The chemical problem at this site was one of mixed character: acidic side chains lay among aromatic and aliphatic ones on a largely helical surface, and a partner had to cover the greasy parts without stranding the charges. The target was a MerR HTH family regulatory protein from Rhodospirillaceae, possibly just one domain of it, and the binder was an 86-residue miniprotein.

Target sequence: MTAKPSYPAIVVSAVTGIPRNTLNSWIHRGCIPGTSETVAGRARTFSFADIVSLACIAELVNCGVSIRVAAEIFSRQDLRSWIDVHQEYEEAGLPEEPFYVSIIKARDTEGRDYVDFALMYNAAELQAEVAARRLAVILDVSAIRRETAEKLRGA

Starting binder: SKRRERLTEKLRKLFEKLRKEADAMGDKNLDPEKMKDTIDEIVGIIFEINMLFFDALVIAYEAGISPRLFVIVYQFFEAELARRNQ

Here is the predicted structure of the unmutated complex.
């Protein structure tokens, strides 16, 4: 395996729009996925999947989803694996299908509110989710991945 | 090079087999445990010919492997890589 690029926090902040102090706060609270432990004399670094996940988290927080819920969703290995795979599809010139996450407020059997989510791997699945819900937050993860990759190439 | 060519062709056929197994389940109902033997063979060949995992992407795509299914294979590969690095 060739080593994948890694990025310092200043680049992450610039690409995602997350202020440095907010990013640091999320790190210290243990909310965000996959960052390297800081060692004396070494700066913390972020993978491409980390940056895309953080960008998605930022969008959800801006829509009123708590940081803990958003980070729980985007700490999942299957979402991170999907991000890496779809980046490879684009780099190989293969057609990719859009990937979405829906976020909804639901109730458990005891009447308590919780946040639920669904993964949608194509437009037909998105259409079915939209038809099934009166209200949802829909995040276009593929668009965020592409925007992130473009911003990183410009940096 | 003859061995690499034979293994690459076997890899292509295993992806075709995996696609057929997945088609029988439906893409939303994939059960990795039912496909485990085929996935393990695929991963074993990728290690045996020492290719980068994503060098297999075009082969898998041409065999009709969906992105959802390819992510499952990738997860198996990452688990096996971790085991080998112990």
């Amino acid at each position: 395996m060739t080593a994948k690029p890694s990025y310092p926090a200043i680049v992450v902040s610039a690409v995602t729009g997350i202020p440095r102090n907010t990013l640091n706060s999320w790190i210290h609270r243990g909310c965000i996925p996959g960052t390297s432990e800081t060692v004396a004399g070494r700066a913390r670094t972020f993978s491409f999947a980390d940056i895309v996940s953080l960008a998605c988290i930022a969008e959800l927080v801006n829509c009123g989803v708590s940081i803990r819920v958003a980070a729980e969703i985007f700490s999942r290995q299957d979402l991170r694996s999907w991000i890496d795979v779809h980046q490879e599809y684009e780099e190989a010139g293969l057609p990719e299908e859009p990937f979405y996450v829906s976020i909804i407020k639901a109730r458990d059997t005891e009447g308590r509110d919780y946040v639920d989510f669904a993964l949608m791997y194509n437009a037909a699945e998105l259409q079915a989710e939209v038809a099934a819900r009166r209200l949802a937050v829909i995040l276009d993860v593929s668009a965020i991945r592409r925007e992130t990759a473009e911003k990183l190439r410009g940096a | 090079s003859k061995r690499r060519e034979r293994l690459t062709e076997k890899l292509r056929k295993l992806f075709e087999k995996l696609r057929k197994e997945a088609d029988a389940m439906g893409d939303k109902n994939l059960d990795p445990e039912k496909m485990k033997d085929t996935i393990d063979e695929i991963v074993g060949i990728i290690f045996e010919i020492n290719m980068l995992f994503f060098d297999a992407l075009v082969i898998a795509y041409e065999a009709g492997i969906s992105p959802r299914l390819f992510v499952i294979v990738y997860q198996f590969f990452e688990a096996e890589l971790a085991r080998r690095n112990q």

All structures and binding outcomes here were computed, and none was measured. Each mutant was made from the best design up to that point, the template, and judged against it.

Next to the starting template, the p.Phe53Asn mutant was predicted to bind far worse. Phe53, in the binder's third helix, had only grazed the target's Met1, yet with asparagine there the complex could not be modelled reliably. So faint a contact hardly explained the loss; the ring may have supported the binder's own fold.

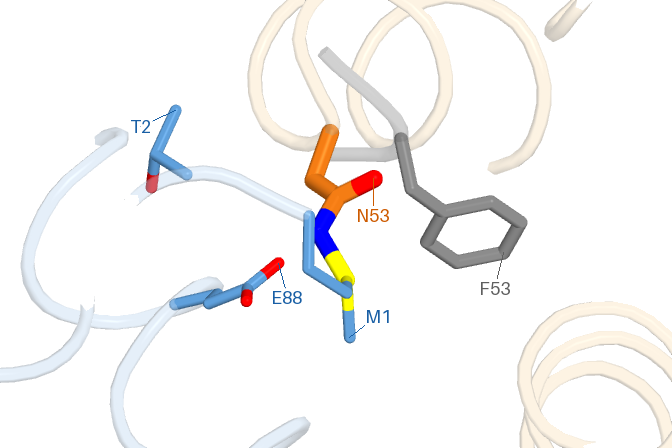
The p.Phe53Asn site with target Met1, Thr2 and Glu88, with the old side chain gray, the new one orange and target residues blue, as in all close-ups. These views use one predicted model apiece and draw its polar contacts as dashes; a bond that most other predictions lack is treated as absent in the text.

The verdict on p.Ile65Gln was much poorer predicted binding. Ile65 sat in the loop before the binder's fourth helix, just brushing target Tyr89, and the glutamine mutant found no convincing placement on the target. Perhaps the branched hydrocarbon steadied that turn in a way a polar amide could not.

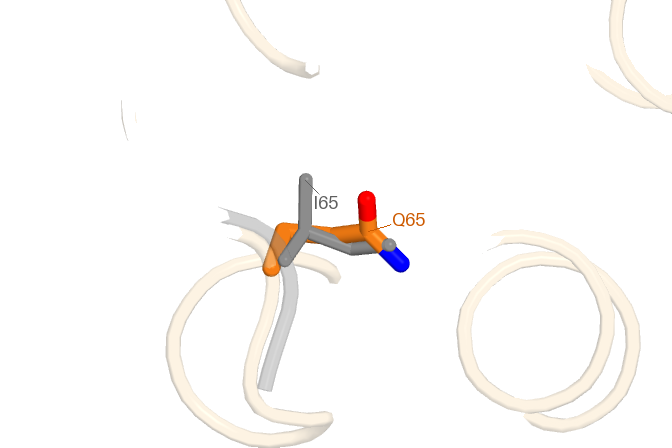
The p.Ile65Gln mutant laid onto the earlier design's pose, with no target residue near enough to draw.

The binder carrying p.Phe77Leu underperformed the template in predicted binding. Phe77, in the fourth helix, had rested against target Met1, and with leucine the binding mode became uncertain. Methionine sits well against aromatic faces, so hydrophobicity alone may not have been enough.

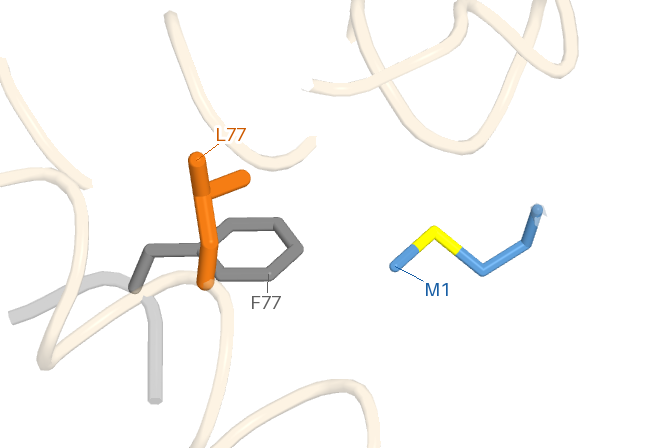
The p.Phe77Leu replacement with target Met1.

After p.Leu52Tyr, the binder was predicted to hold the target more tightly. The loop residue Leu52 had lain against target Met1, whereas tyrosine made a hydrogen bond to target Glu88. That polar link plausibly outweighed the contacts given up, which included the one between binder Phe77 and Met1. This mutant became the template.

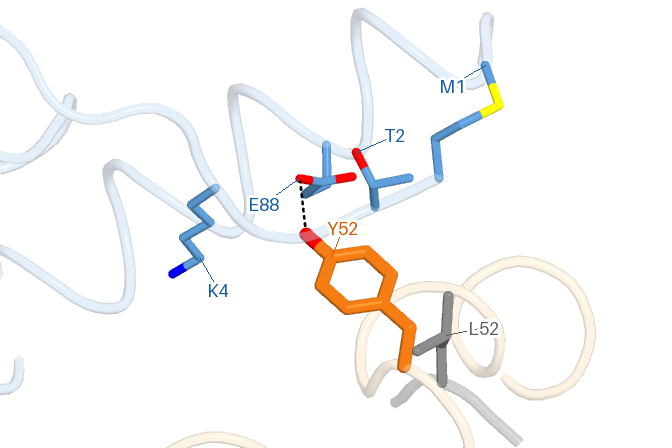
The p.Leu52Tyr replacement with target Met1, Thr2, Lys4 and Glu88.

Then came p.Phe70Tyr, which hurt predicted binding. Both rings, projecting from the fourth helix, leaned on target Val85, so the contacts did not tell them apart. The added hydroxyl gained no hydrogen bond to the target and may have been unwelcome bulk beside a nonpolar side chain.

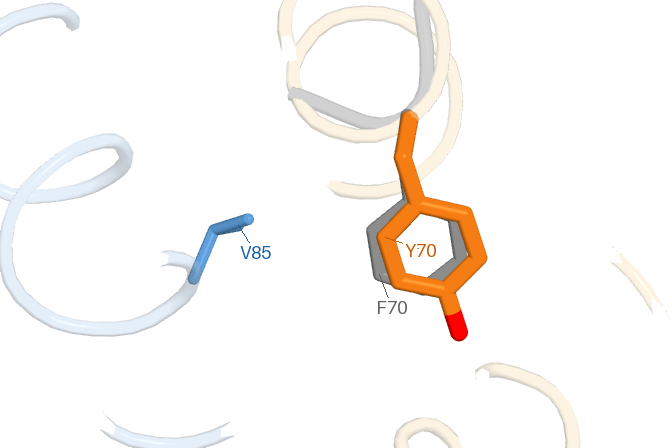
The p.Phe70Tyr replacement with target Val85.

Compared with the template, the p.Tyr74Leu mutant bound far worse in the prediction. Tyr74, one turn further along that helix, had hydrogen-bonded to target Lys4 and Asp84 while lying across Ser81, Asp84 and Val85. Leucine kept only the Ser81 contact. Being shorter and wholly nonpolar, it apparently could neither span the patch nor satisfy its charged groups.

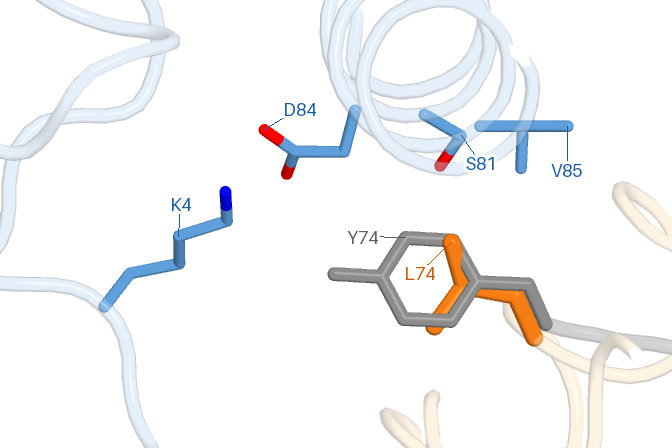
The p.Tyr74Leu replacement with target Lys4, Ser81, Asp84 and Val85.

For p.Tyr52His, the upshot was poorer computed binding. The hydrogen bond from binder Tyr52 to target Glu88 disappeared, and histidine settled against target Thr2 instead. An imidazole can donate a hydrogen bond too, but it probably lacked the reach of the phenol.

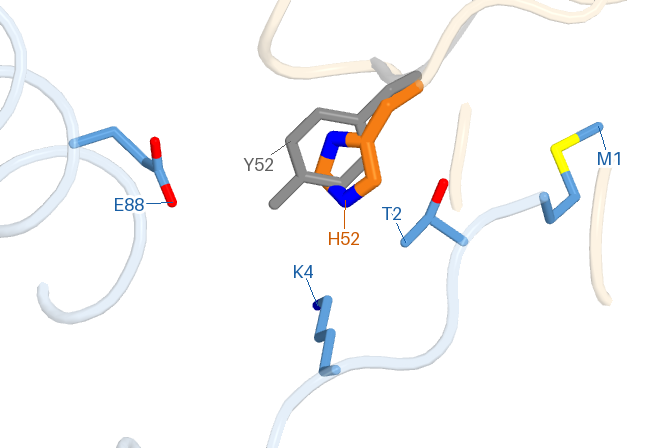
The p.Tyr52His replacement with target Met1, Thr2, Lys4 and Glu88.

With p.Phe15Leu, the binder matched the template in predicted binding. Neither side chain at this position in the first helix made lasting contact with the target, and any change within the binder seemed to be tolerated. Phe15 was kept.

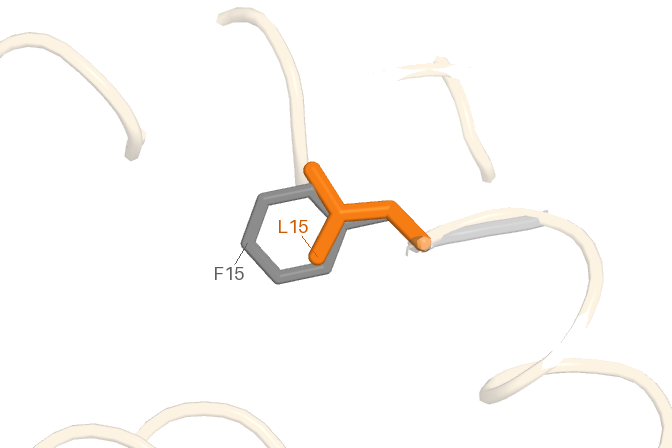
The p.Phe15Leu site, with no target residue within drawing range.

Following p.Phe54Lys, the modelled grip on the target was tighter. Phe54, in the third helix, had covered target Asp84, Val85 and Glu88, while lysine only skimmed Glu88 and Ala92. Elsewhere, binder Gln75 met target Ser81, and binder Tyr52 lost its hydrogen bond to Glu88. No salt bridge appeared, so my inference is that a flexible cation suited this acidic stretch better than a ring lying over two carboxylates. Lys54 joined Tyr52 in the template.

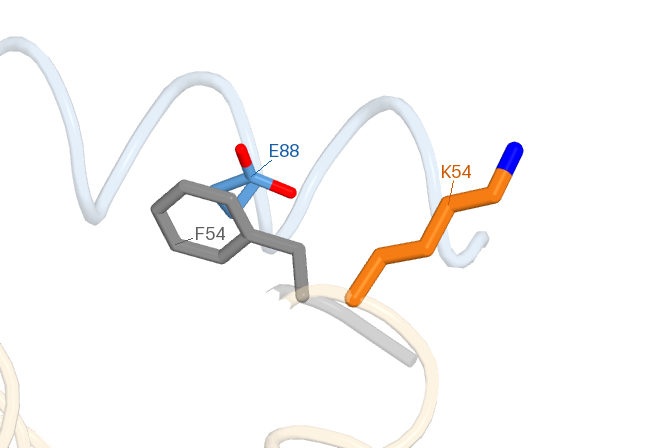
The p.Phe54Lys replacement with target Glu88, the old binder laid onto the new pose.

The next replacement, p.Arg68Phe, left predicted binding about where it was. Arg68, early in the fourth helix, had lain along target Tyr121 and formed a salt bridge with Glu125. Phenylalanine gave up the ion pair, kept Tyr121 and added target Trp82, while binder Tyr52 picked up target Thr2. Aromatic contact seemed a fair exchange for the charge, and Arg68 stayed.

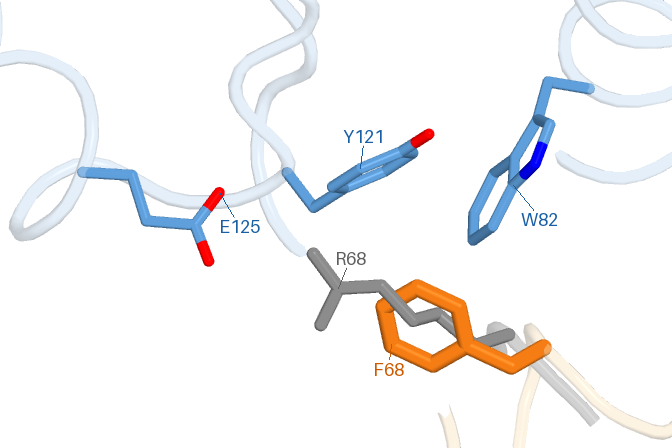
The p.Arg68Phe replacement with target Trp82, Tyr121 and Glu125.

Set beside the template, the p.Val71Tyr mutant was computed to bind far worse. Val71, in the fourth helix, had nestled against target Trp82 and Val85. Tyrosine kept Trp82 but traded Val85 for Asp78 and Ser81, and binder Gln75 lost its own contact with Ser81. The ring was probably too large for a space that valine filled neatly.

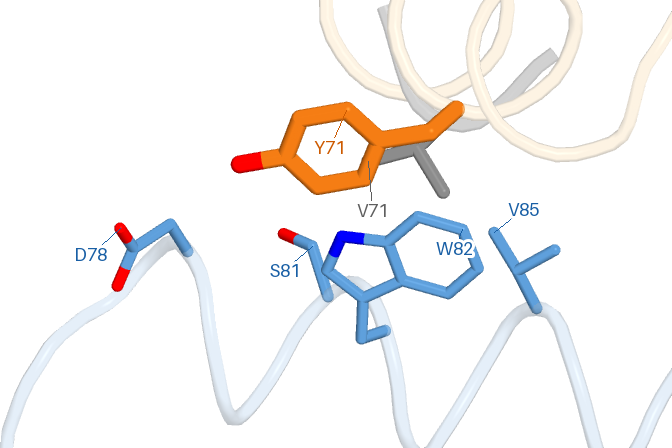
The p.Val71Tyr replacement with target Asp78, Ser81, Trp82 and Val85.

The result for p.Gln75His was weaker predicted binding. Gln75, a turn beyond Val71, had rested on target Ser81, whereas histidine lay against target Gln77. The stiffer ring may have been unable to follow the path that the flexible glutamine took to the serine.

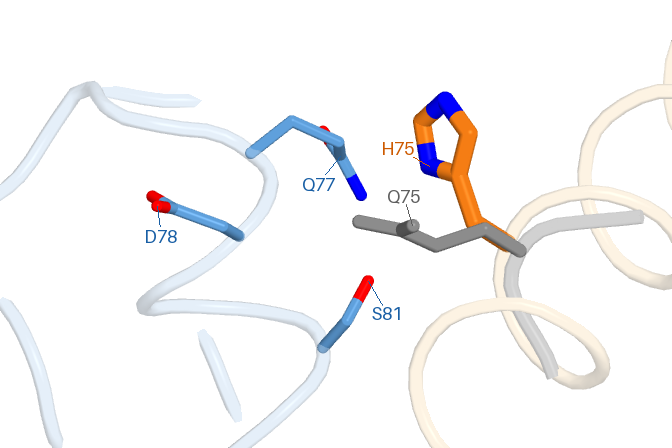
The p.Gln75His replacement with target Gln77, Asp78 and Ser81.

A binder bearing p.Val58Leu performed on a par with the template in the prediction. Val58, in the third helix, had only just reached target Ala92 and Leu94. Leucine made fuller contact with Leu94, and binder Lys54 closed up to Ala92. The extra nonpolar contact brought no evident return, and valine was retained.

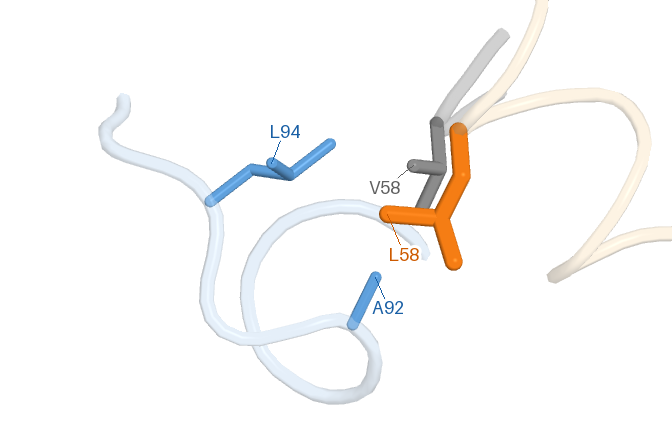
The p.Val58Leu replacement with target Ala92 and Leu94.

After p.Gln75Glu, the binder was expected to hold on about as tightly as before. Glutamate, nearly the same shape as glutamine, preserved the contact with target Ser81 and added a hydrogen bond to it. The cost of bringing a negative charge to an acidic surface may have cancelled that gain. The template kept Gln75.

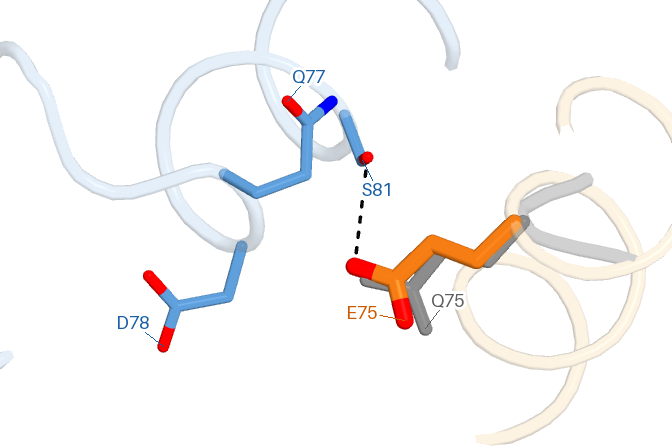
The p.Gln75Glu replacement with target Gln77, Asp78 and Ser81.

Then there was p.Tyr74Arg, which badly hurt predicted binding. Arginine kept target Val85 and formed a salt bridge with Glu88, but it forfeited the tyrosine's hydrogen bonds to Lys4 and Asp84 and brought its positive charge close to Lys4. Binder Tyr61 gained target Tyr89, while binder Phe47 lost target Met1. Together with the leucine mutant, this suggested that the position needed both a ring and a neutral hydroxyl, which can serve an amine and a carboxylate at once.

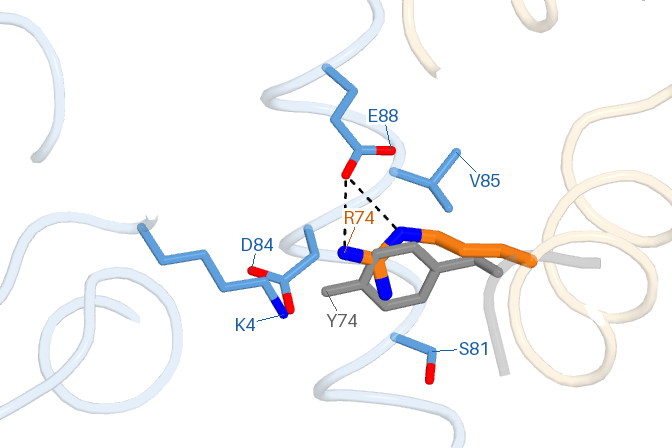
The p.Tyr74Arg replacement with target Lys4, Ser81, Asp84, Val85 and Glu88.

Relative to the template, the p.Glu78Met mutant was predicted to bind equally well. Glu78, in the fourth helix, had formed a salt bridge with target Lys4. Methionine made no persistent contact, although binder Tyr52 gained target Thr2. The ion pair was presumably worth little in competition with water. Glu78 remained.

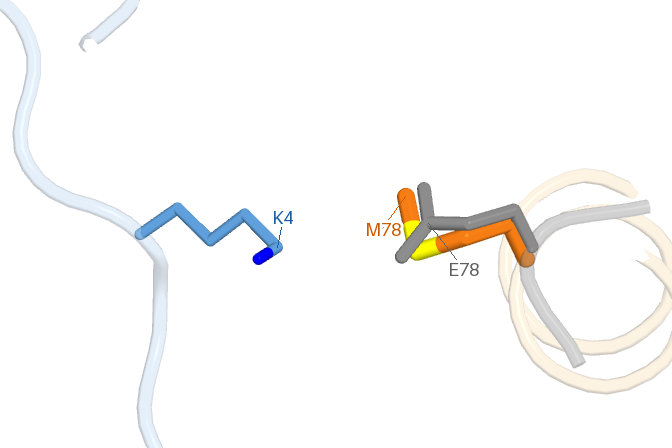
The p.Glu78Met replacement with target Lys4.

The net effect of p.Phe47Leu was essentially unchanged predicted binding. From the binder's second helix, both side chains lay against target Met1. Unlike position 77, this one seemed content with an aliphatic group, though the template kept its phenylalanine.

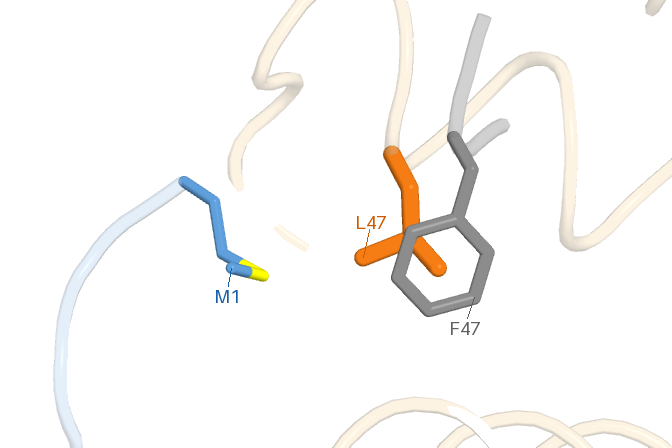
The p.Phe47Leu replacement with target Met1.

The binder carrying p.Phe70Ala outperformed the template in predicted binding. Where phenylalanine had pressed on target Val85, alanine only brushed Val85 and Tyr89. The gains appeared elsewhere: binder Tyr52 met target Met1, and binder Lys54 made a backbone hydrogen bond with target Glu88 and came to rest against Glu91. Since the larger tyrosine had done worse here, removing bulk probably let the neighbouring parts of the binder seat better. Ala70 was carried forward.

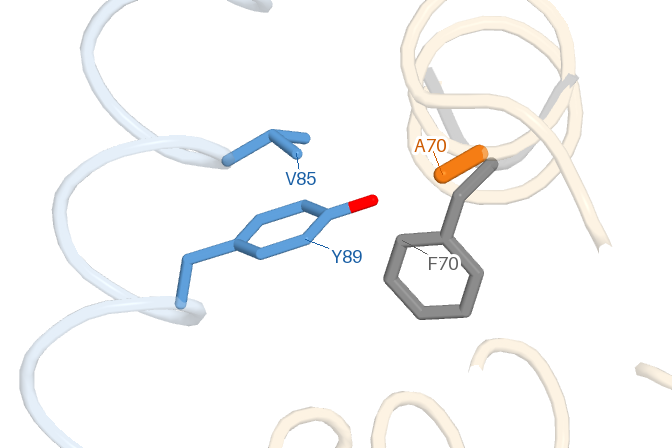
The p.Phe70Ala replacement with target Val85 and Tyr89.

That mutant, p.Leu52Tyr + p.Phe54Lys + p.Phe70Ala, was the best design overall. It was predicted to bind far better than the starting binder, and its interface was modelled with confidence.

Final binder: SKRRERLTEKLRKLFEKLRKEADAMGDKNLDPEKMKDTIDEIVGIIFEINMYFKDALVIAYEAGISPRLAVIVYQFFEAELARRNQ

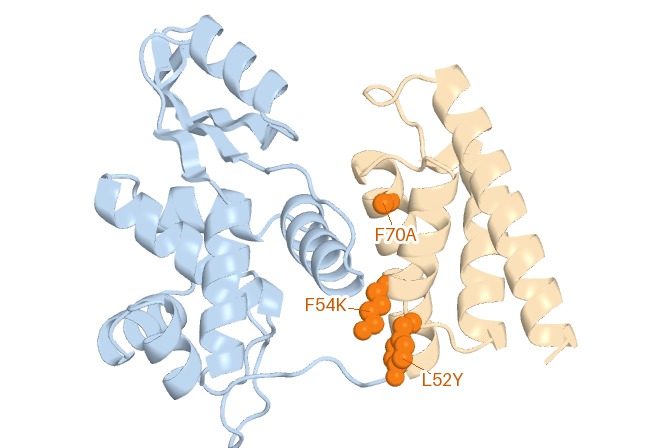
The whole final complex, with the target pale blue, the binder pale orange and the side chains that differ from the start as orange spheres.

What the predictions favored against this target was, above all, a close fit along its helix from Ser81 to Glu88. That meant tyrosine at binder position 74, bridging target Lys4 and Asp84; a compact valine at 71, against Trp82 and Val85; a small residue at 70; and glutamine or glutamate at 75, beside Ser81. Near the target's acidic Glu88 and Glu91, lysine at 54 was preferred to phenylalanine. Around the target's N-terminus, the predictions favored Phe77, either hydrophobe at 47, and Tyr52, whose ring ended up against Met1 and Thr2. Binder Phe53 and Ile65 were worth keeping despite their slight initial contacts, while Leu57 and Tyr61 covered the patch around target Leu94 but were never varied.

The things to avoid, by the same predictions, were bulky rings at binder positions 70 and 71, leucine or a cation at 74, histidine at 52 or 75, and polar amides at 53 and 65. The salt bridges from 68 and 78 were each dispensable, and added contacts did not reliably help: the modelled interface cared more about the size and chemistry of a few well-placed side chains.